The target is a Cro/C1-type HTH DNA-binding domain-containing protein from Paenibacillaceae.

Target sequence: MPGVRSNLKEIMRAKDPNLSIRQLAKDIDYHFDSVRKMYKDEMVQYPRDLIWRLCKYFNVSPGHFIVAVHEDEDFNQ

Starting nanobody, numbered sequentially along the chain: QVQLVEYGGGSVQAGGYLRLSCVASGSSISIYDVGWYRQAPGKERELVASIDVDGKTFYADSVKGRFTISRDNAKNTVYLQMNSLKPEDTAVYYCAAYDEDGESAPYWGQGTQVTVSS

Modelled complex:
Amino acid sequence: MPGVRSNLKEIMRAKDPNLSIRQLAKDIDYHFDSVRKMYKDEMVQYPRDLIWRLCKYFNVSPGHFIVAVHEDEDFNQ
Amino acid sequence: QVQLVEYGGGSVQAGGYLRLSCVASGSSISIYDVGWYRQAPGKERELVASIDVDGKTFYADSVKGRFTISRDNAKNTVYLQMNSLKPEDTAVYYCAAYDEDGESAPYWGQGTQVTVSS
């Protein structure tokens, strides 16, 4: 299914291999369940504030976190 | 509660190949995302490749086209095939297992040395 995928998991692993989503949620002062949904690529709506806090924390632009998925690259959903 | 042990390290000439194995015990590797990392002396540990529970892979730019990560859940093992090895690939290689929920720190293996001589 075409759509948008979160790269949060991959960014965390590249930037800090020991960082947990519990610690990330504390560090960016954001609701744990929302961070967890983004980590698991289960988030349907991406809050502007969450994206801002993640970009600030990891020093990257939003395009690093949210990537378009083309039909040929879909995982069956 | 998963324990990881790396196998397959060794010394090879540039242009050679090695296959690393990350063997899990205590739990099925099928429920974990697995990453291979490496650390050269005096450098920070860096992500080399990863494979998630669904088989999605990632590779660092420095190893793309040369390294292949794969999983064999029946053997409770994740592999890293390393082809066209360069002296710059010399490092201790570690595997890490991440629970699917991401709530805790990963589980690390003890590491295996890879040495590539020119």

Every structure and binding outcome here is computed, not measured.

The first mutant carries Y98Q in the binder's CDR3, where Tyr98 lies against target Arg13 and Pro17 and hydrogen-bonds to the Pro17 backbone. Predicted affinity falls, so the starting design remains the parent sequence. The mutant cannot be placed reliably on the target. A flexible, neutral amide is probably a poor replacement for the ring's broad packing surface.

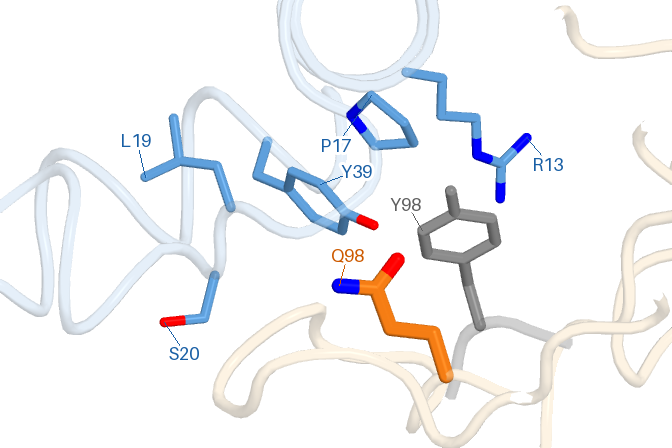
Y98Q near target Arg13 and Pro17, with the old side chain in gray, the new one in orange and target residues in blue. Dashes in these pictures mark polar contacts in a single prediction; the text goes by what most predictions agree on, which may be fewer bonds.

G102A adds a methyl group to a CDR3 glycine whose backbone hydrogen-bonds to that of target Ile21. Computed binding is essentially unchanged, and the substitution is not kept. Ala102 preserves the bond and touches target Tyr39, while binder Leu47 loses contact with target Ala14. The small gain and loss may cancel.

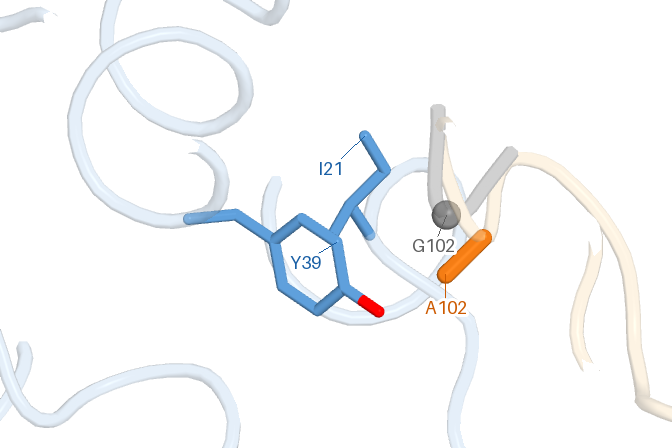
G102A beside target Ile21 and Tyr39.

Further along CDR3, S104Y replaces a serine that only grazes target Ser20. The modelled interaction gets stronger, and this mutant becomes the parent sequence. Tyr104 rests against target Arg22 and hydrogen-bonds to it, suggesting that the longer side chain reaches a partner serine cannot. Elsewhere, binder Asp52 gains a salt bridge to target Lys9, although some packing on target Ala14 and Ile21 is lost.

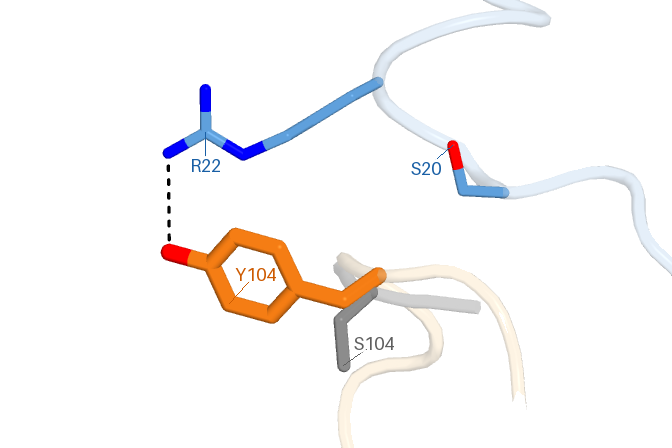
S104Y with target Ser20 and Arg22.

The next mutant combines D99A, G102A, E103Q and P106E in CDR3. In the parent sequence, Asp99 brushes target Tyr39, Gly102 bonds to the target's Ile21 backbone, Glu103 forms a salt bridge with target Arg22 and contacts Phe32, and Pro106 sits against target Asn18. Computed binding goes down sharply, and the set is discarded.

The pose shifts: Ala99 and Glu106 have no lasting partners, Ala102 bonds through its backbone to target Arg13, and Gln103 moves to target Ser20 and Ile21. Losing the charge pair and the proline's packing could both contribute, but their effects cannot be separated here.

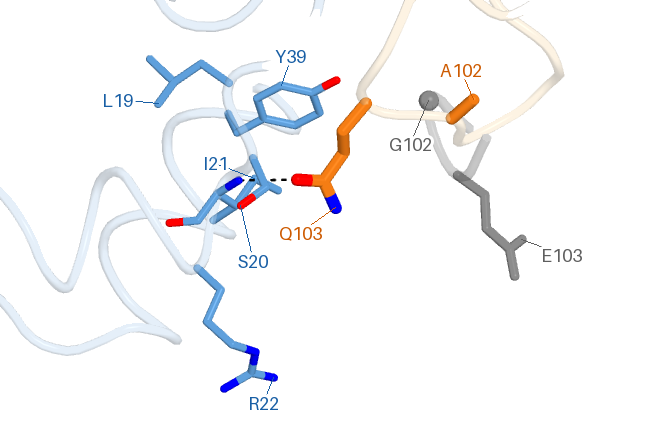
E103Q and G102A near target Ser20, Ile21 and Arg22, with the old binder laid onto the new pose.

E100P puts proline in place of a CDR3 glutamate that lightly touches target Tyr39 and Lys40. This is predicted to weaken binding, so the parent sequence stands. Pro100 makes only glancing contacts, while binder Asp101 loses its packing on target Lys40, and binder Glu103 and Tyr104 each loosen their hold on target Arg22. Proline restricts the backbone, which in this setting may misalign the neighbouring residues.

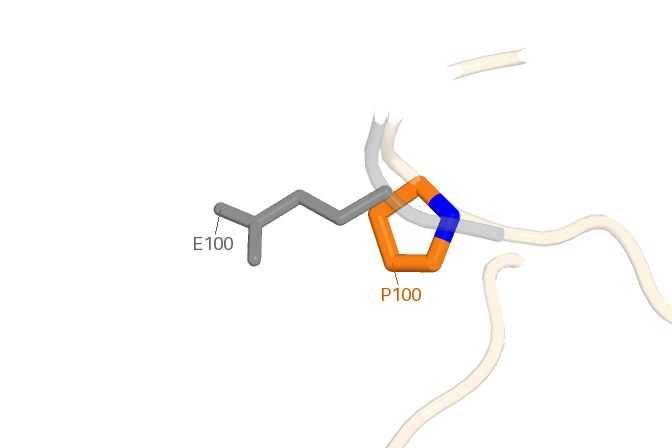
E100P, with no target residue close enough to be drawn.

In CDR2, D52E lengthens an aspartate that forms salt bridges with target Lys9 and Arg13. Predicted affinity stays about level, and Asp52 is retained. Glu52 still pairs with Lys9, but gives up Arg13 and approaches the like charge of target Glu10. The extra reach seems to offer no net benefit.

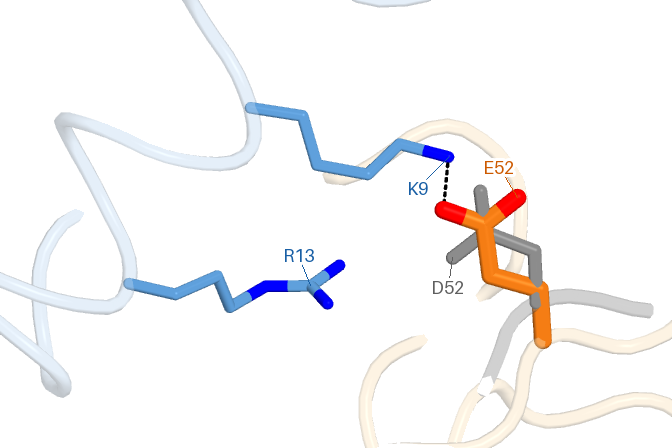
D52E alongside target Lys9 and Arg13.

F58Y adds a hydroxyl to the CDR2 ring that leans on target Glu10. The modelled interaction is about as strong as before, and the parent sequence is unchanged. Tyr58 has no persistent target contact, which suggests that the original packing contributes little in this pose.

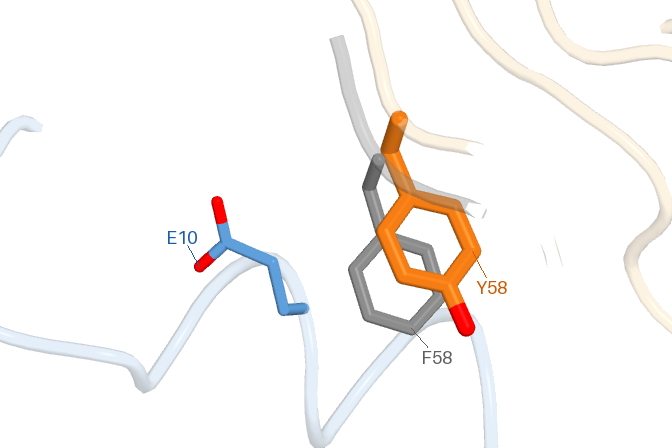
F58Y next to target Glu10.

Now F58Y, Y98E, E100P and Y104M are made together. Beforehand, Phe58 contacts target Glu10, Tyr98 covers target Arg13 and Pro17, Glu100 skims target Tyr39 and Lys40, and Tyr104 holds target Arg22. Predicted affinity rises, and all four substitutions enter the parent sequence.

In a shifted pose, Glu98 forms salt bridges with target Lys9 and Arg13, taking over from binder Asp33. Tyr58 meets target Arg5, the Pro100 backbone bonds to target Arg36, and Met104 just reaches target Ser20. In the framework, Tyr37 gains a hydrogen bond to target Arg13 and Glu44 contacts target Ala14. No single substitution can take the credit. Since F58Y alone is neutral and E100P alone is unfavorable, their value may depend on the new arrangement.

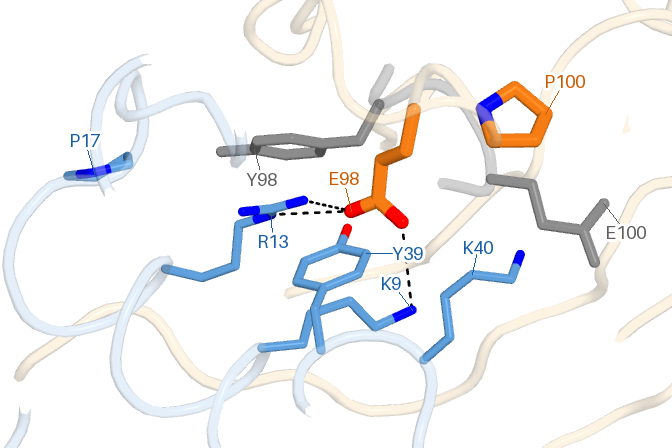
Y98E and E100P among target Lys9, Arg13, Pro17, Tyr39 and Lys40.

Another mutant joins S50Q and Y58D in CDR2 with G102Q and E103Q in CDR3. Ser50 lies at the edge of target Lys9, Tyr58 rests on target Arg5, Gly102 makes backbone hydrogen bonds with target Ile21 and Arg22, and Glu103 pairs with that arginine. The modelled interaction gets much weaker, and none is kept.

Gln50 hydrogen-bonds to Lys9, Asp58 has no stable partner, and Gln102 lies against target Ile21, Arg36, Tyr39 and Lys40. Gln103 touches target Phe32 and keeps a hydrogen bond to Arg22. The new contacts probably fail to repay the lost backbone pairing, salt bridge and ring packing.

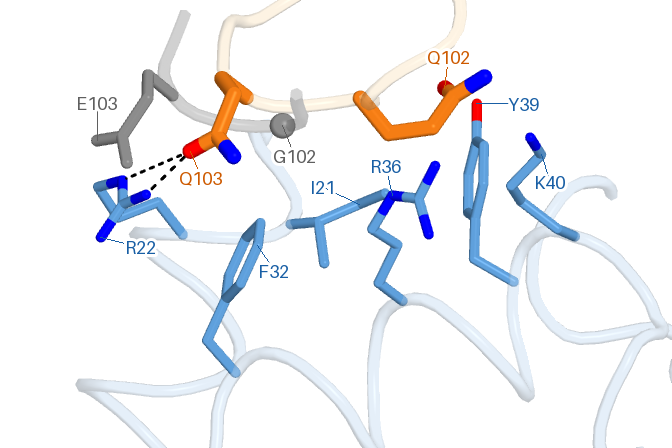
G102Q and E103Q with target Ile21, Arg22, Phe32, Arg36, Tyr39 and Lys40.

D33W in CDR1 is then combined with E103Q, A105Q and P106H in CDR3. Asp33 now only grazes target Lys40, Glu103 pairs with target Arg22, Ala105 contacts target Asn18, and Pro106 fits against target Arg13 and Asn18. Predicted affinity falls steeply, leaving the parent sequence in place. No dependable pose emerges. Bulkier side chains and the removal of negative charge facing a basic surface are both plausible causes.

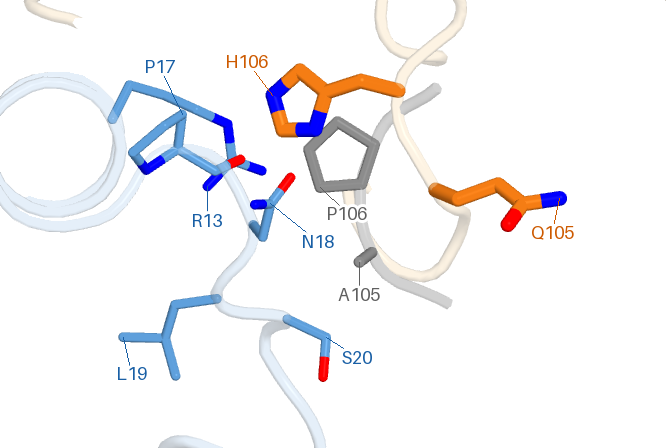
P106H and A105Q near target Arg13, Pro17 and Asn18.

Consider D33N, Y58D, D101Y and G102P together. Asp33 is marginally in contact with target Lys40, Tyr58 lies on target Arg5, Asp101 holds target Arg36 by a salt bridge and a backbone hydrogen bond, and Gly102 pairs with the target backbone. The combination is predicted to weaken binding greatly and is dropped.

Asn33 and Asp58 find no regular partners, Tyr101 scarcely reaches Arg36 and Lys40, and Pro102 presses on target Ile21, Tyr39 and Lys40. Proline has no backbone NH to donate and tyrosine has no charge, so lost polar contacts in CDR3 may explain part of the result.

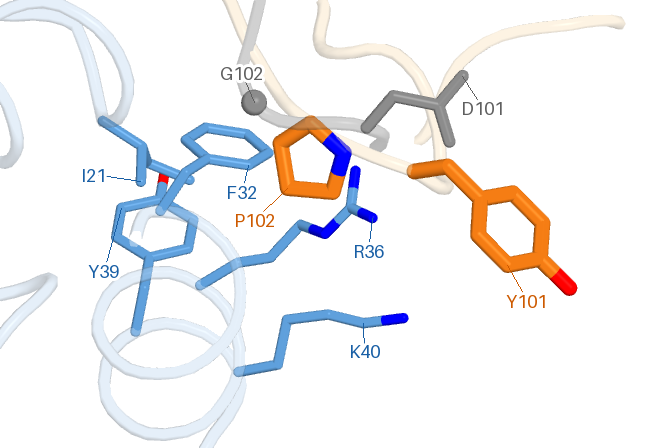
G102P and D101Y beside target Ile21, Phe32, Arg36, Tyr39 and Lys40.

D33P alone changes the CDR1 aspartate that brushes target Lys40. Computed binding goes down a long way, so Asp33 stays. Pro33 makes no consistent contact, and binder Tyr37, Leu47 and Tyr58 lose interactions with target Arg13, Glu10 and Arg5, respectively. Other contacts appear, including a salt bridge from binder Asp101 to Lys40. Such scattered changes suggest that proline alters the backbone and how the binder sits.

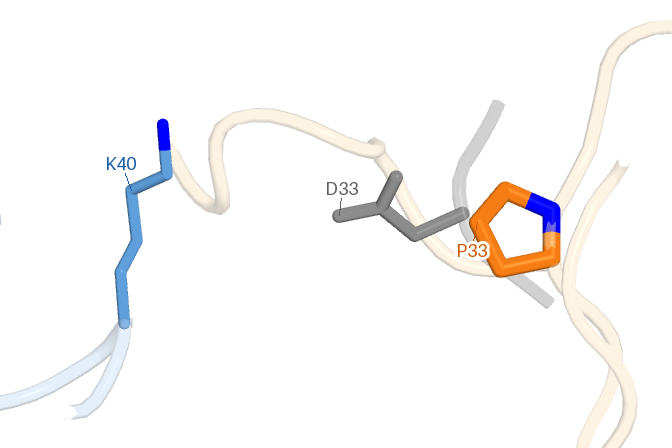
D33P with target Lys40.

S50A removes the hydroxyl from a CDR2 serine in faint contact with target Lys9. The modelled interaction gets weaker, and serine is retained. Ala50 has no settled partner, binder Tyr58 leaves target Arg5, and binder Gly102 loses its backbone bond to target Arg22. The binder's Pro100 backbone switches from target Arg36 to Lys40. The small polar side chain may help position the interface indirectly.

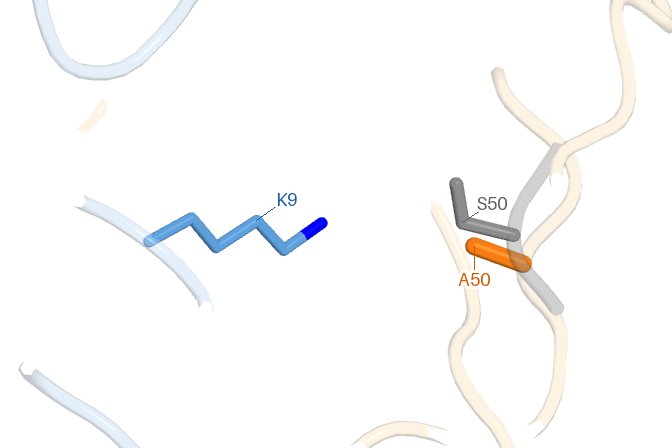
S50A near target Lys9.

P106E, by itself, replaces the CDR3 proline nestled against target Arg13 and Asn18. Predicted affinity falls markedly, and the substitution is rejected. The mutant has no trustworthy pose from which to read contacts. Although glutamate could in principle pair with arginine, this site probably depends on proline's compact ring or its constraint on the backbone.

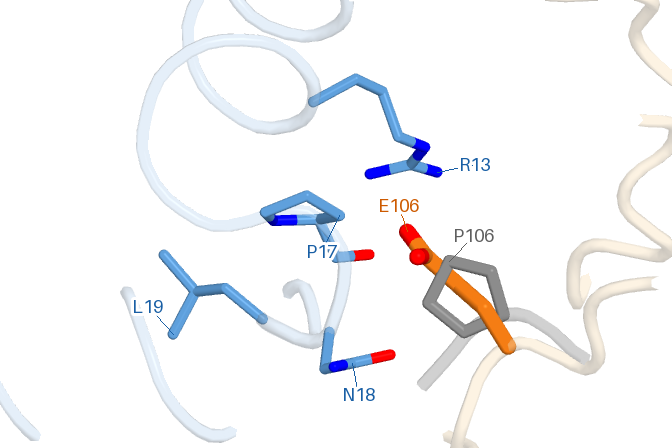
P106E near target Arg13, Pro17 and Asn18, with the mutant laid onto the earlier design's pose.

E98T exchanges the CDR3 glutamate that forms salt bridges with target Lys9 and Arg13 for threonine. Computed binding goes down heavily, so Glu98 remains. The binder adopts a different pose, in which Thr98 simply lies against Arg13. Threonine offers neither glutamate's reach and charge nor tyrosine's broad ring, and may therefore be unable to anchor this part of the loop.

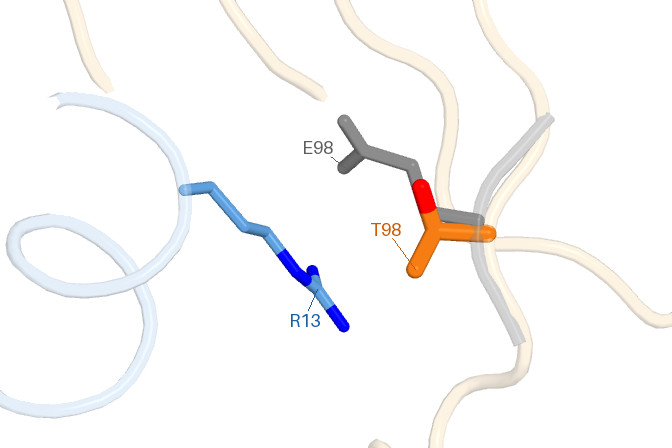
E98T beside target Arg13, with the old binder laid onto the new pose.

D99R reverses the charge of a CDR3 residue that has no sustained target contact in the parent sequence. It is predicted to strengthen binding and is carried forward. Arg99 has no sustained contact either. Instead, binder Asp33 gains a salt bridge to target Lys40, and binder Tyr58 a hydrogen bond to target Glu10. Binder Glu98 trades its salt bridges for a hydrogen bond to target Tyr39, and binder Tyr37 loses its hydrogen bond to target Arg13. The effect appears indirect, and these mixed changes do not clearly explain it.

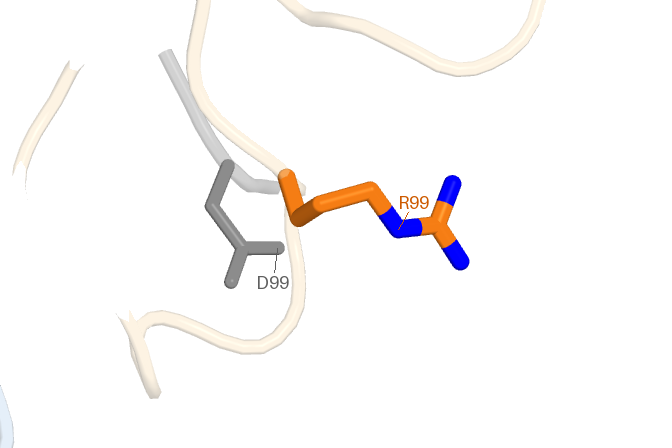
D99R, with no target residue near enough to be shown.

The best design overall carries F58Y, Y98E, D99R, E100P and S104M. Its predicted affinity is far above that of the starting nanobody, and its interface is modelled with confidence.

Final sequence: QVQLVEYGGGSVQAGGYLRLSCVASGSSISIYDVGWYRQAPGKERELVASIDVDGKTYYADSVKGRFTISRDNAKNTVYLQMNSLKPEDTAVYYCAAERPDGEMAPYWGQGTQVTVSS

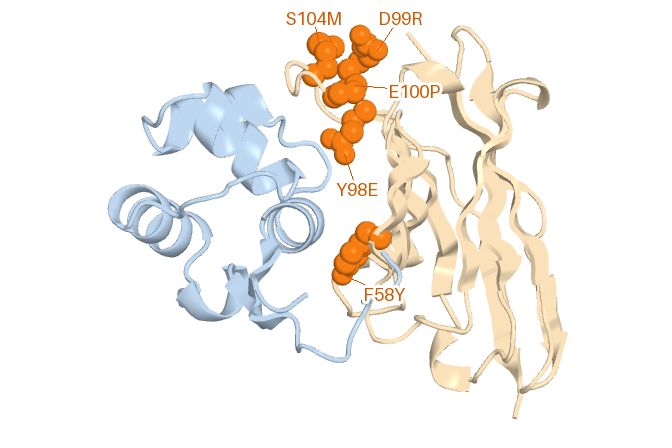
The whole final complex, with the target in pale blue, the binder in pale orange and side chains that differ from the start as orange spheres.

The predictions favor an interface shared between CDR3 and the framework. In CDR3, they favor proline at 106 against target Arg13, a small residue at 102 whose backbone can pair with the target's, and an acid at 103 facing target Arg22, though 103 is changed only in combinations. Position 98 suits tyrosine in the starting pose and glutamate in the later one, where it ends up against target Tyr39, so salt bridges alone do not account for its value.

Around these, the favored design places Asp33 by target Lys40, Tyr58 on target Arg5 and Glu10, and Ala105 on target Asn18, with Ser50 and Arg99 apparently helping indirectly. Framework Tyr37, Leu47 and Trp108 cover target Arg13, Glu10 and Pro17, while framework Glu44 and Lys64 pair with target Lys15 and Asp74; these positions are untested by substitution.

The predictions argue against proline at 33, alanine at 50, glutamine or threonine at 98, glutamate at 106, and combinations that strip the acid from 101 or 103 while enlarging nearby residues. They also favor judging a substitution in context, since Pro100 lowers predicted affinity alone yet belongs to the best design.